The target is a 3'-5' exonuclease from Amycolatopsis, possibly just one domain of the protein.

Target sequence: MEADLLNVVDVEATCWEKQPPPGQASEIIEIGLTVVDLRAGERVAKHRILVRPARSEVSPFCTELTGLTQSEVDGGLSFQEACRTLAVRHRTAELPWASWGDYDRNQFARQCRHTGTEYPFTGQHTNAKVAFTAACGLRRRPGMAQALAVAGLPLEGRHHRGDDDAWNIAALVLEIAKRGAWPRG

Starting binder sequence: MESYNYDLYLKAKQIMEDRKDKPGLKTKEEREAFKKLYRAFKNLSIDNSDMYEYIIKRLDKIFNVDE

In silico complex, binder last:
């Protein structure tokens, strides 16, 4: 186990323009994961996991926001399989992790609870938005794009692939770490 | 739980109101995406906090073009 490795996670989920149809709830359909080596100061791996929703459908509204179609996500792993892949292949139960904001952690917790799936992450989660705000002395918590601009970093991978957000968030994590402000265990 | 849902609602509302009348959406695609999120925001009940969190996350992506 590498003490300096960090999993940076960003997810997309089923969503609706109006109330979800009866019996449907928001479910993760894409997991972006970037591995950061905090000692080396670099992003060392980029992964994408598509997840098949079990009780919801990808609405046209969801496709317009996420770029993900029903046919794409139907080919993905079940949520249980995706969580097992995270734990086994990406060591999420051993390594600390981060996301931009709390949504990703909260959605995993809700979905694991509702499906009876073993939670795949450690409790060592950092809200990178909060950490960035503090590291840069900002008065308001920026969104990802605003944070990149503040840090003088480019927005990479402007095409429609869903794992690019985790990659860009990881660049912001590295900026926080360069300033000596990334929380260390 | 009502306090947490209300806080998320207020956060989403603040972002939406700060941005609805301001120049800063440079493309037709961004303007259309914002309109959809705004409509979703107005149609959701307060107890759909997971959807408000998602809306906030998506708004962060819309405003990632040069300010």
């Amino acid at each position: 186990m590498e003490a300096d490795l960090l999993n940076v996670v960003d997810v997309e989920a089923t969503c609706w323009e109006k109330q979800p149809p009866p019996g449907q709830a928001s479910e993760i359909i894409e997991i972006g994961l970037t591995v950061v080596d905090l000692r080396a100061g670099e992003r060392v791996a980029k992964h994408r996991i598509l997840v098949r929703p079990a009780r919801s459908e990808v609405s046209p509204f969801c496709t317009e926001l996420t770029g993900l179609t029903q046919s794409e996500v139907d080919g993905g792993l079940s949520f249980q399989e995706a969580c097992r892949t995270l734990a086994v292949r990406h060591r999420t139960a051993e390594l600390p992790w981060a996301s931009w904001g709390d949504y990703d952690r909260n959605q995993f917790a809700r979905q694991c609870r509702h499906t009876g799936t073993e939670y795949p992450f450690t409790g060592q989660h950092t809200n990178a938005k909060v950490a960035f705000t503090a590291a840069c002395g900002l008065r308001r918590r920026p969104g990802m794009a605003q944070a990149l601009a503040v840090a003088g970093l480019p927005l990479e991978g402007r095409h429609h692939r869903g794992d690019d957000d985790a990659w860009n968030i990881a660049a912001l994590v590295l900026e926080i770490a360069k300033r000596g402000a990334w929380p260390r265990g | 739980m009502e306090s947490y849902n209300y806080d998320l609602y207020l956060k989403a509302k603040q972002i939406m109101e700060d941005r609805k009348d301001k120049p800063g959406l440079k493309t037709k695609e961004e303007r259309e995406a914002f309109k959809k999120l705004y409509r979703a925001f107005k149609n959701l009940s307060i107890d759909n906090s997971d959807m408000y969190e998602y809306i906030i996350k998506r708004l962060d992506k819309i405003f990632n073009v040069d300010e």

Nothing here was measured in a lab: every structure and every outcome is a computed prediction.

The first trial changed the binder's lysine 36 to glutamate, and the replacement was predicted to be neutral. The binder had no reliable placement on the target before or after this charge reversal in helix 2, so there were no contacts to compare. The starting design remained the incumbent.

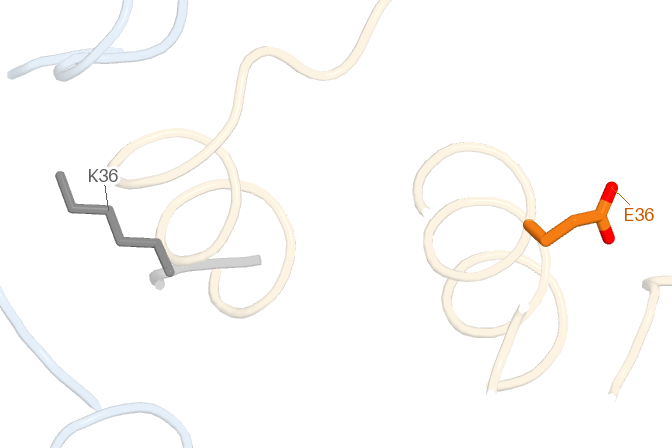
Lysine 36 to glutamate, with the old binder overlaid on the new pose and no target residue close enough to draw; close-ups show old side chains in gray, new ones in orange and target residues in blue. Each close-up shows one of several predicted models, with close polar atoms joined by dashes; a bond that most other predictions lack is treated as absent in the text.

The second trial paired lysine 26 to tyrosine with asparagine 64 to proline. It ranked better and became the incumbent. The binder now had a defined pose, although neither loop residue made a consistent contact with the target. Proline restricts the backbone and may have steadied the tail after helix 3, but its effect could not be separated from the tyrosine's.

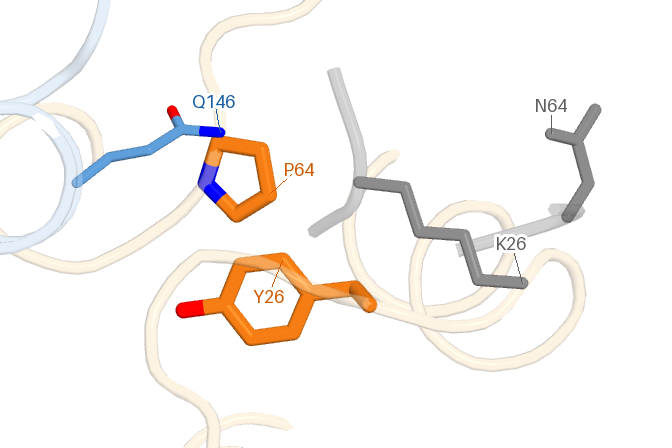
Asparagine 64 to proline and lysine 26 to tyrosine, with the old binder overlaid on the new pose and target Gln146 shown.

With tyrosine 54 to tryptophan and aspartate 60 to tryptophan, both in helix 3, the modelled interaction got weaker, and the incumbent stayed. Tyr54 had hydrogen-bonded to the target's Glu12 and rested against Glu12, Ala13, Cys15 and Tyr103, while Asp60 had formed a salt bridge with its Lys129. Afterward the binder could no longer be placed reliably. Tryptophan is larger than either residue and lacks tyrosine's hydroxyl, so crowding or a lost polar contact could have been responsible.

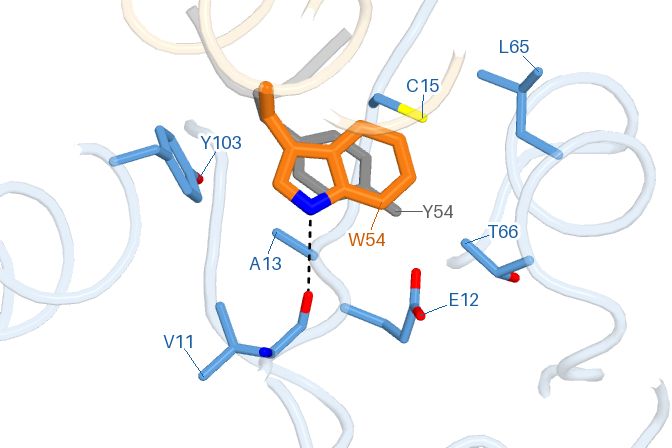
Tyrosine 54 to tryptophan, among target residues including Glu12, Ala13, Cys15 and Tyr103.

Serine 45 to alanine together with methionine 51 to asparagine was favored by the calculation, and both were kept. Position 45, in helix 2, had no lasting target contact either way. In helix 3, Asn51 lay against the target's Cys15 and Trp16 as methionine had, and added hydrogen bonds to the backbone of Trp16 and Lys18. An amide suits a loop with available backbone groups, which plausibly outweighed the binder's Ile55 losing touch with target Cys15, though Ala45 may also have contributed.

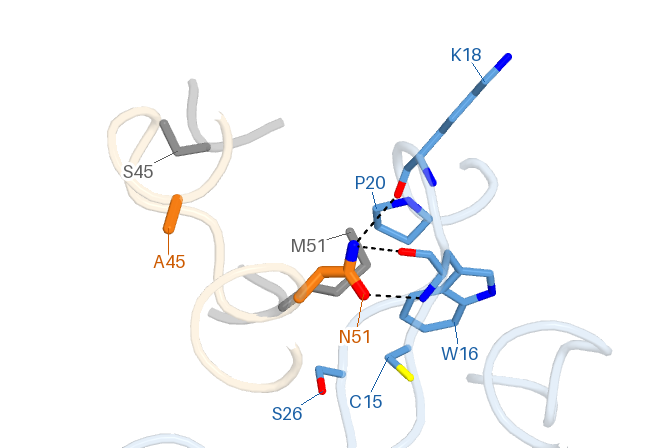
Methionine 51 to asparagine and serine 45 to alanine, with target residues including Cys15, Trp16 and Lys18.

Next came isoleucine 46 to leucine and aspartate 60 to serine, a combination expected to help. Position 46, in helix 2, stayed out of the interface. Asp60 had made a backbone hydrogen bond to target Met144 as well as its bridge to Lys129, whereas Ser60 only grazed Gly143, Met144 and Ala145. Meanwhile the binder's Ile55 regained its contact with target Cys15. A smaller residue may have let helix 3 settle differently, and the salt bridge was apparently dispensable. Both replacements were carried forward.

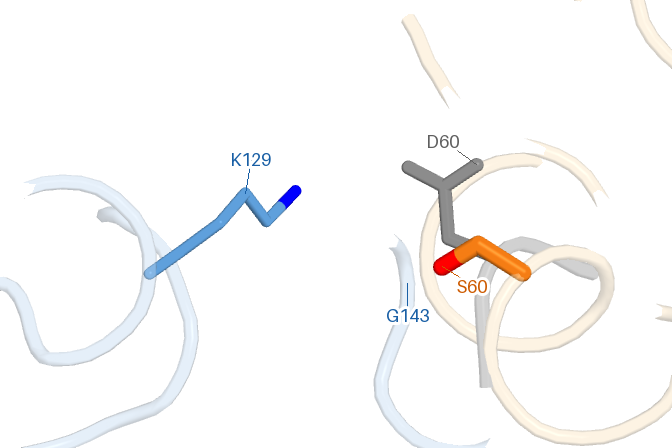
Aspartate 60 to serine, near target Lys129 and Gly143.

In the sixth trial, asparagine 43 to lysine was predicted to be beneficial, and it joined the incumbent. Neither side chain at this helix 2 position held onto the target, but the binder's Tyr52 came to rest against target Glu17. The benefit was presumably indirect, perhaps because lysine suits a helix better than asparagine does.

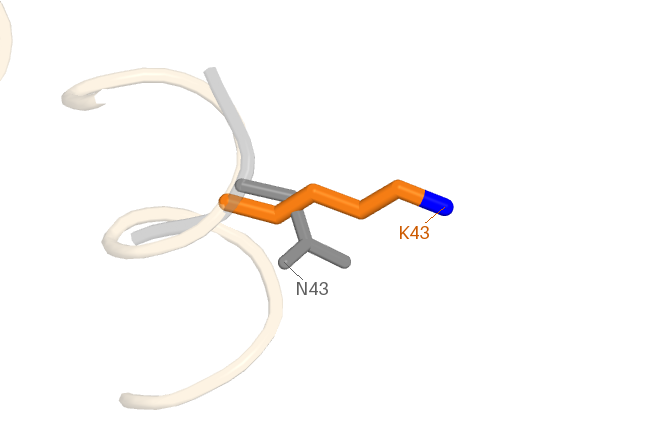
Asparagine 43 to lysine, with no target residue close enough to draw.

Changing arginine 58 to lysine and glutamate 67 to isoleucine ranked worse, so neither was kept. From helix 3, Arg58 had formed salt bridges with the target's Glu12 and Asp165 and a hydrogen bond to the backbone of Leu65. Lysine kept the Glu12 bridge and reached the His160 backbone but lost the other bonds, as might happen when a single amine replaces arginine's broad guanidinium group. At the tail, Glu67 had paired with target Lys129 and made a backbone hydrogen bond with Arg141. Ile67 did neither, and the binder's neighboring Val65 and Asp66 also lost contacts.

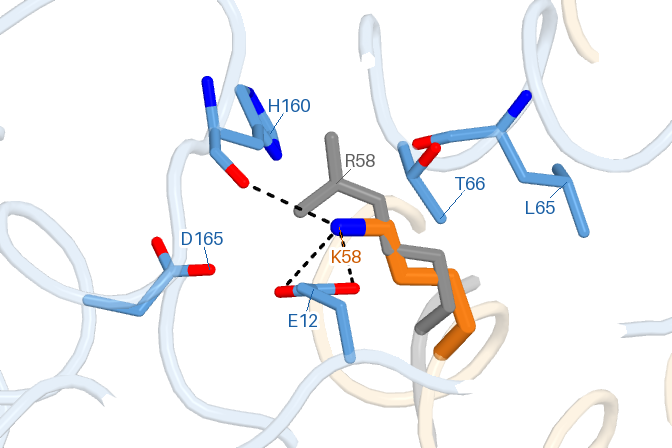
Arginine 58 to lysine, beside target Glu12, Leu65, Thr66, His160 and Asp165.

Aspartate 50 to serine with isoleucine 55 to tyrosine, both in helix 3, was strongly disfavored and was dropped. Asp50 had lain against the target's Arg110, which serine only brushed. Ile55 had fitted against target Cys15, Phe61 and Leu65, and tyrosine exchanged Cys15 for Glu17. The binder's Tyr6 also lost its contacts with target Glu17 and Phe61, and Tyr9 its packing against Glu64. This suggests that the larger ring displaced helix 1, although losing an acid beside Arg110 could have mattered too.

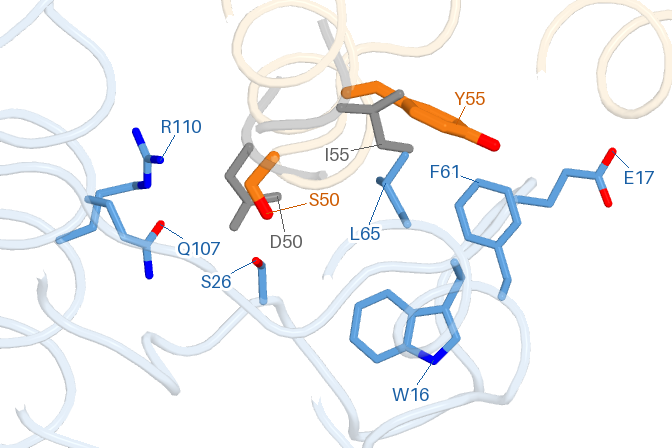
Isoleucine 55 to tyrosine and aspartate 50 to serine, with target residues including Glu17, Phe61, Leu65 and Arg110.

The ninth trial, asparagine 48 to tyrosine, was expected to hurt and left the incumbent in place. Asn48, in the loop before helix 3, had only skimmed target Gln19, and tyrosine found no stable partner. So faint a contact hardly explains the result; asparagine may simply suit the turn better.

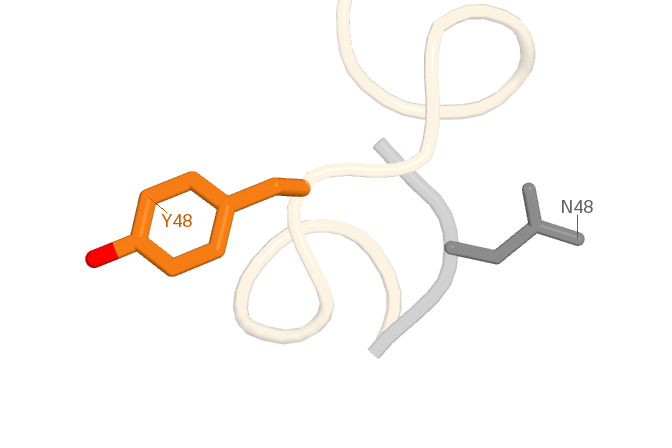
Asparagine 48 to tyrosine, with the old binder overlaid on the new pose and no target residue close enough to draw.

Combining tyrosine 6 to lysine with glutamate 67 to isoleucine made the modelled interaction much weaker, and both were discarded. Tyr6, in helix 1, had packed against the target's Phe61 and made a backbone hydrogen bond with Glu17, while lysine barely reached Glu17. Ile67 again gave up the bridge to target Lys129. The binder's Tyr9 also lost its hydrogen bond to target Glu64, and Tyr52 its packing against Glu17 and Lys18. Removing the aromatic ring may have loosened this whole patch.

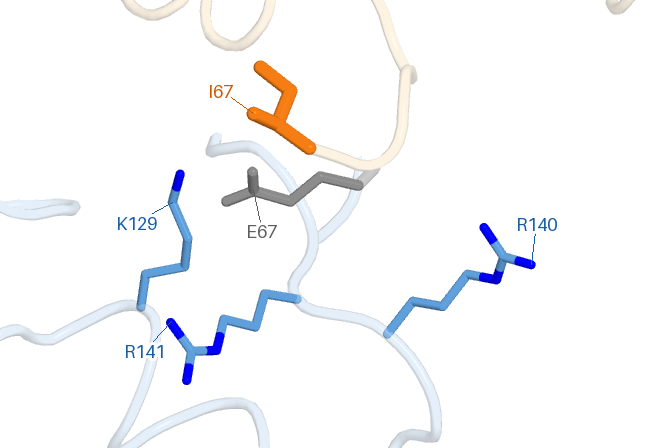
Glutamate 67 to isoleucine, near target Lys129, Arg140 and Arg141.

Asparagine 48 to serine plus glutamate 67 to arginine ranked far worse and was not adopted. Ser48 skimmed target Gln19 much as asparagine had. Arg67 lay against the target's Arg140 and made a backbone hydrogen bond there, but it lost the Lys129 bridge and brought a positive charge close to Arg141. Repulsion in this basic patch is a plausible cause. The binder's Tyr9, Ile55 and Val65 also lost contacts.

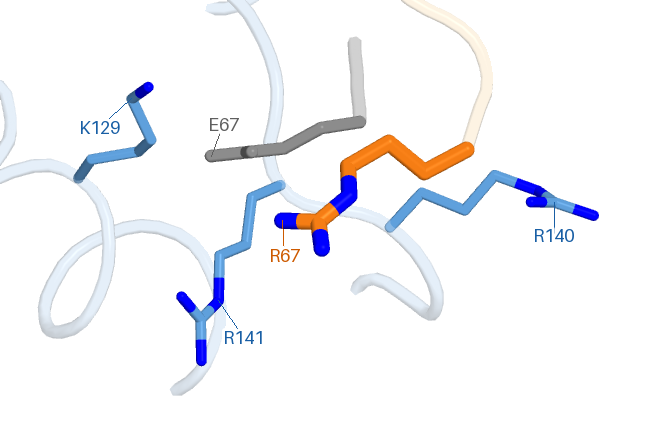
Glutamate 67 to arginine, near target Lys129, Arg140 and Arg141.

The calculation favored glutamate 30 to aspartate with glutamate 53 to leucine, making this pair the incumbent. Position 30, in helix 2, remained out of contact. In helix 3, Glu53 had packed against target Tyr103 and bridged to Arg110, whereas leucine only lightly touched Tyr103. The binder's Arg58 gained a hydrogen bond to the backbone of target His160, hinting at a small shift of the helix, but the replaced residues' own contacts did not account for the gain.

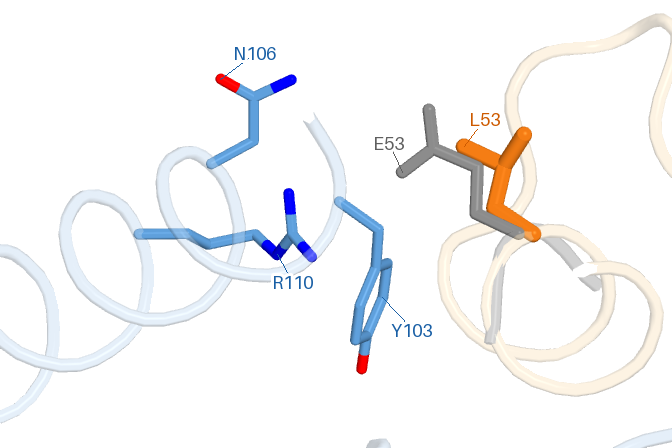
Glutamate 53 to leucine, beside target Tyr103, Asn106 and Arg110.

Arginine 58 to glutamine alongside glutamate 67 to arginine was predicted to be strongly deleterious, and the incumbent stood. Gln58 hydrogen-bonded to the target's Glu12 and His160, but without a charge it could not preserve the salt bridges to Glu12 and Asp165. Arg67 held no consistent contact, and the binder's Tyr9 and Tyr52 lost contacts with target Glu64 and Glu17, respectively. Each replacement removed a complementary charge, so either could have driven the decline.

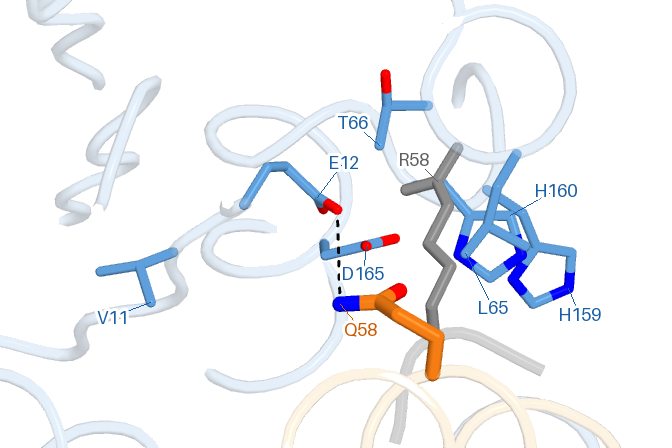
Arginine 58 to glutamine, among target residues including Glu12, Leu65, His160 and Asp165.

The fourteenth trial made glutamine 14 to lysine and aspartate 21 to lysine, and the design ranked far worse. Neither position, in helix 1 and the following loop, engaged the target before or after. Elsewhere, the binder's Ser3 and Tyr52 let go of target Glu17, while Lys13 and Leu53 gained packing against target Glu64 and Tyr103. The added positive charge may have disturbed this lysine-rich part of the binder, though the contacts gave no direct explanation. Neither lysine was retained.

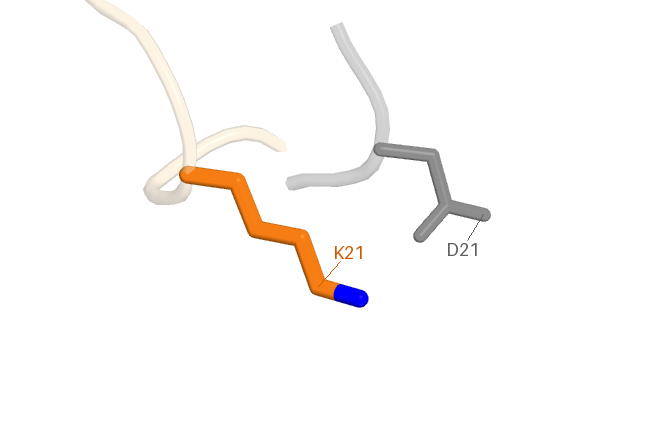
Aspartate 21 to lysine, with the old binder overlaid on the new pose and no target residue close enough to draw.

Leucine 44 to glycine with valine 65 to isoleucine was disfavored and set aside. Position 44 had no steady contact with the target, but glycine tends to destabilize helices and may have loosened helix 2. In the tail, Val65 had made a backbone hydrogen bond with target Gly143, whereas Ile65 only brushed Gln146. The binder's Ser60 also lost a backbone bond to target Ala145, suggesting that this stretch had slipped.

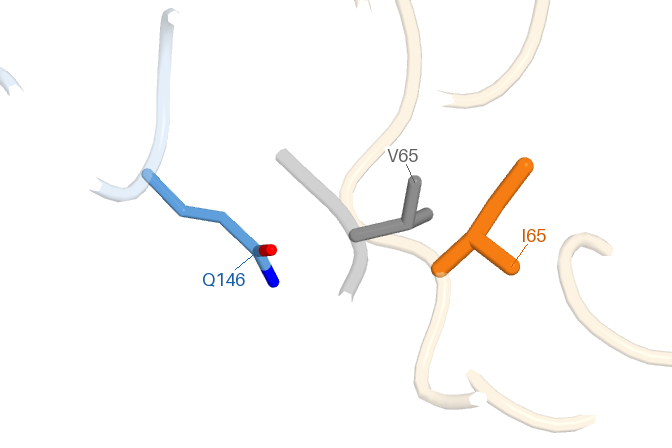
Valine 65 to isoleucine, near target Gln146.

Alanine 33 to valine with leucine 44 to glycine was expected to hurt, so the incumbent was unchanged. Both helix 2 positions stayed clear of the target, yet the binder's Tyr9 lost its hydrogen bond to target Glu64. Gly44 was a suspect in both trials that included it, but it was never tested alone, and valine also suits a helix less well than alanine.

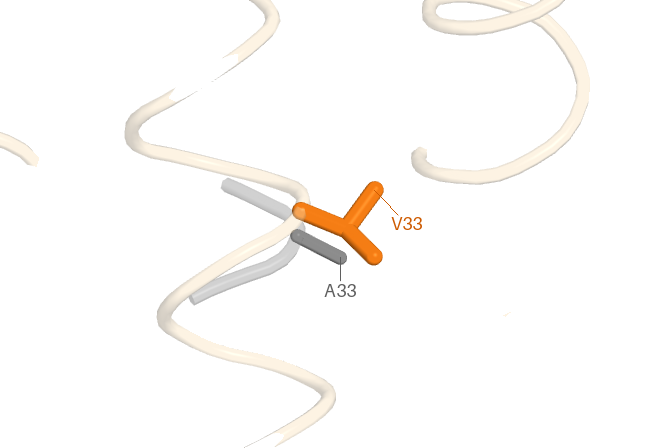
Alanine 33 to valine, with no target residue close enough to draw.

The best design overall came from the twelfth trial. It ranked far better than the start and had a confidently predicted interface, carrying Tyr26, Asp30, Lys43, Ala45, Leu46, Asn51, Leu53, Ser60 and Pro64.

Final binder sequence: MESYNYDLYLKAKQIMEDRKDKPGLYTKEDREAFKKLYRAFKKLALDNSDNYLYIIKRLSKIFPVDE

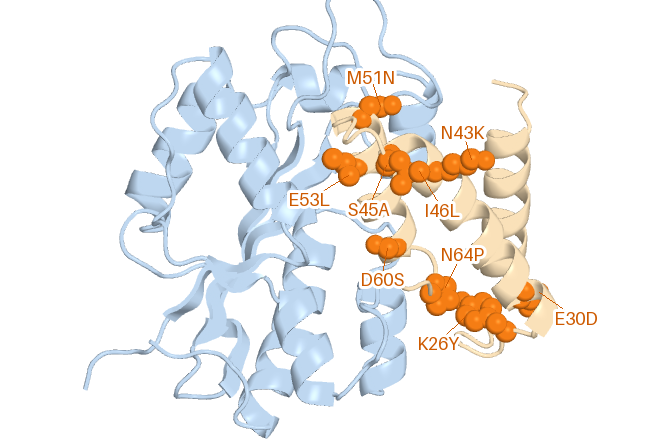
The whole final complex, with the target in pale blue, the binder in pale orange and side chains that differ from the start as orange spheres.

Against this target, the predictions favor a binder whose helix 3 presents positive charge to an acidic center. The binder's Arg58 paired with target Glu12 and Asp165, and its Lys57 and Lys61, neither of which was varied, added bridges to Asp10, Asp104, Glu12 and Asp165 between them. Nearby, the preferred binder residues were tyrosine at 54 to bond with target Glu12, a compact hydrophobic side chain at 55 against Cys15, Phe61 and Leu65, and an amide at 51 for the backbone of Trp16 and Lys18. The binder's Tyr6, Tyr9 and Phe41 supplied aromatic packing against the target helix bearing Phe61, Glu64 and Leu65.

At the edges, the calculations favor acids at binder positions 50 and 67, facing target Arg110 and Lys129, and backbone hydrogen bonds from a small Ser60 and from Val65 to the target's Gly143 to Ala145 stretch. They argue against bulkier residues at 54, 55 and 60, tyrosine at 48, replacing Tyr6, Arg58 or Glu67, glycine at 44, and extra lysines at 14 and 21. Most of these replacements were tried in pairs, so the individual preferences remain inferences.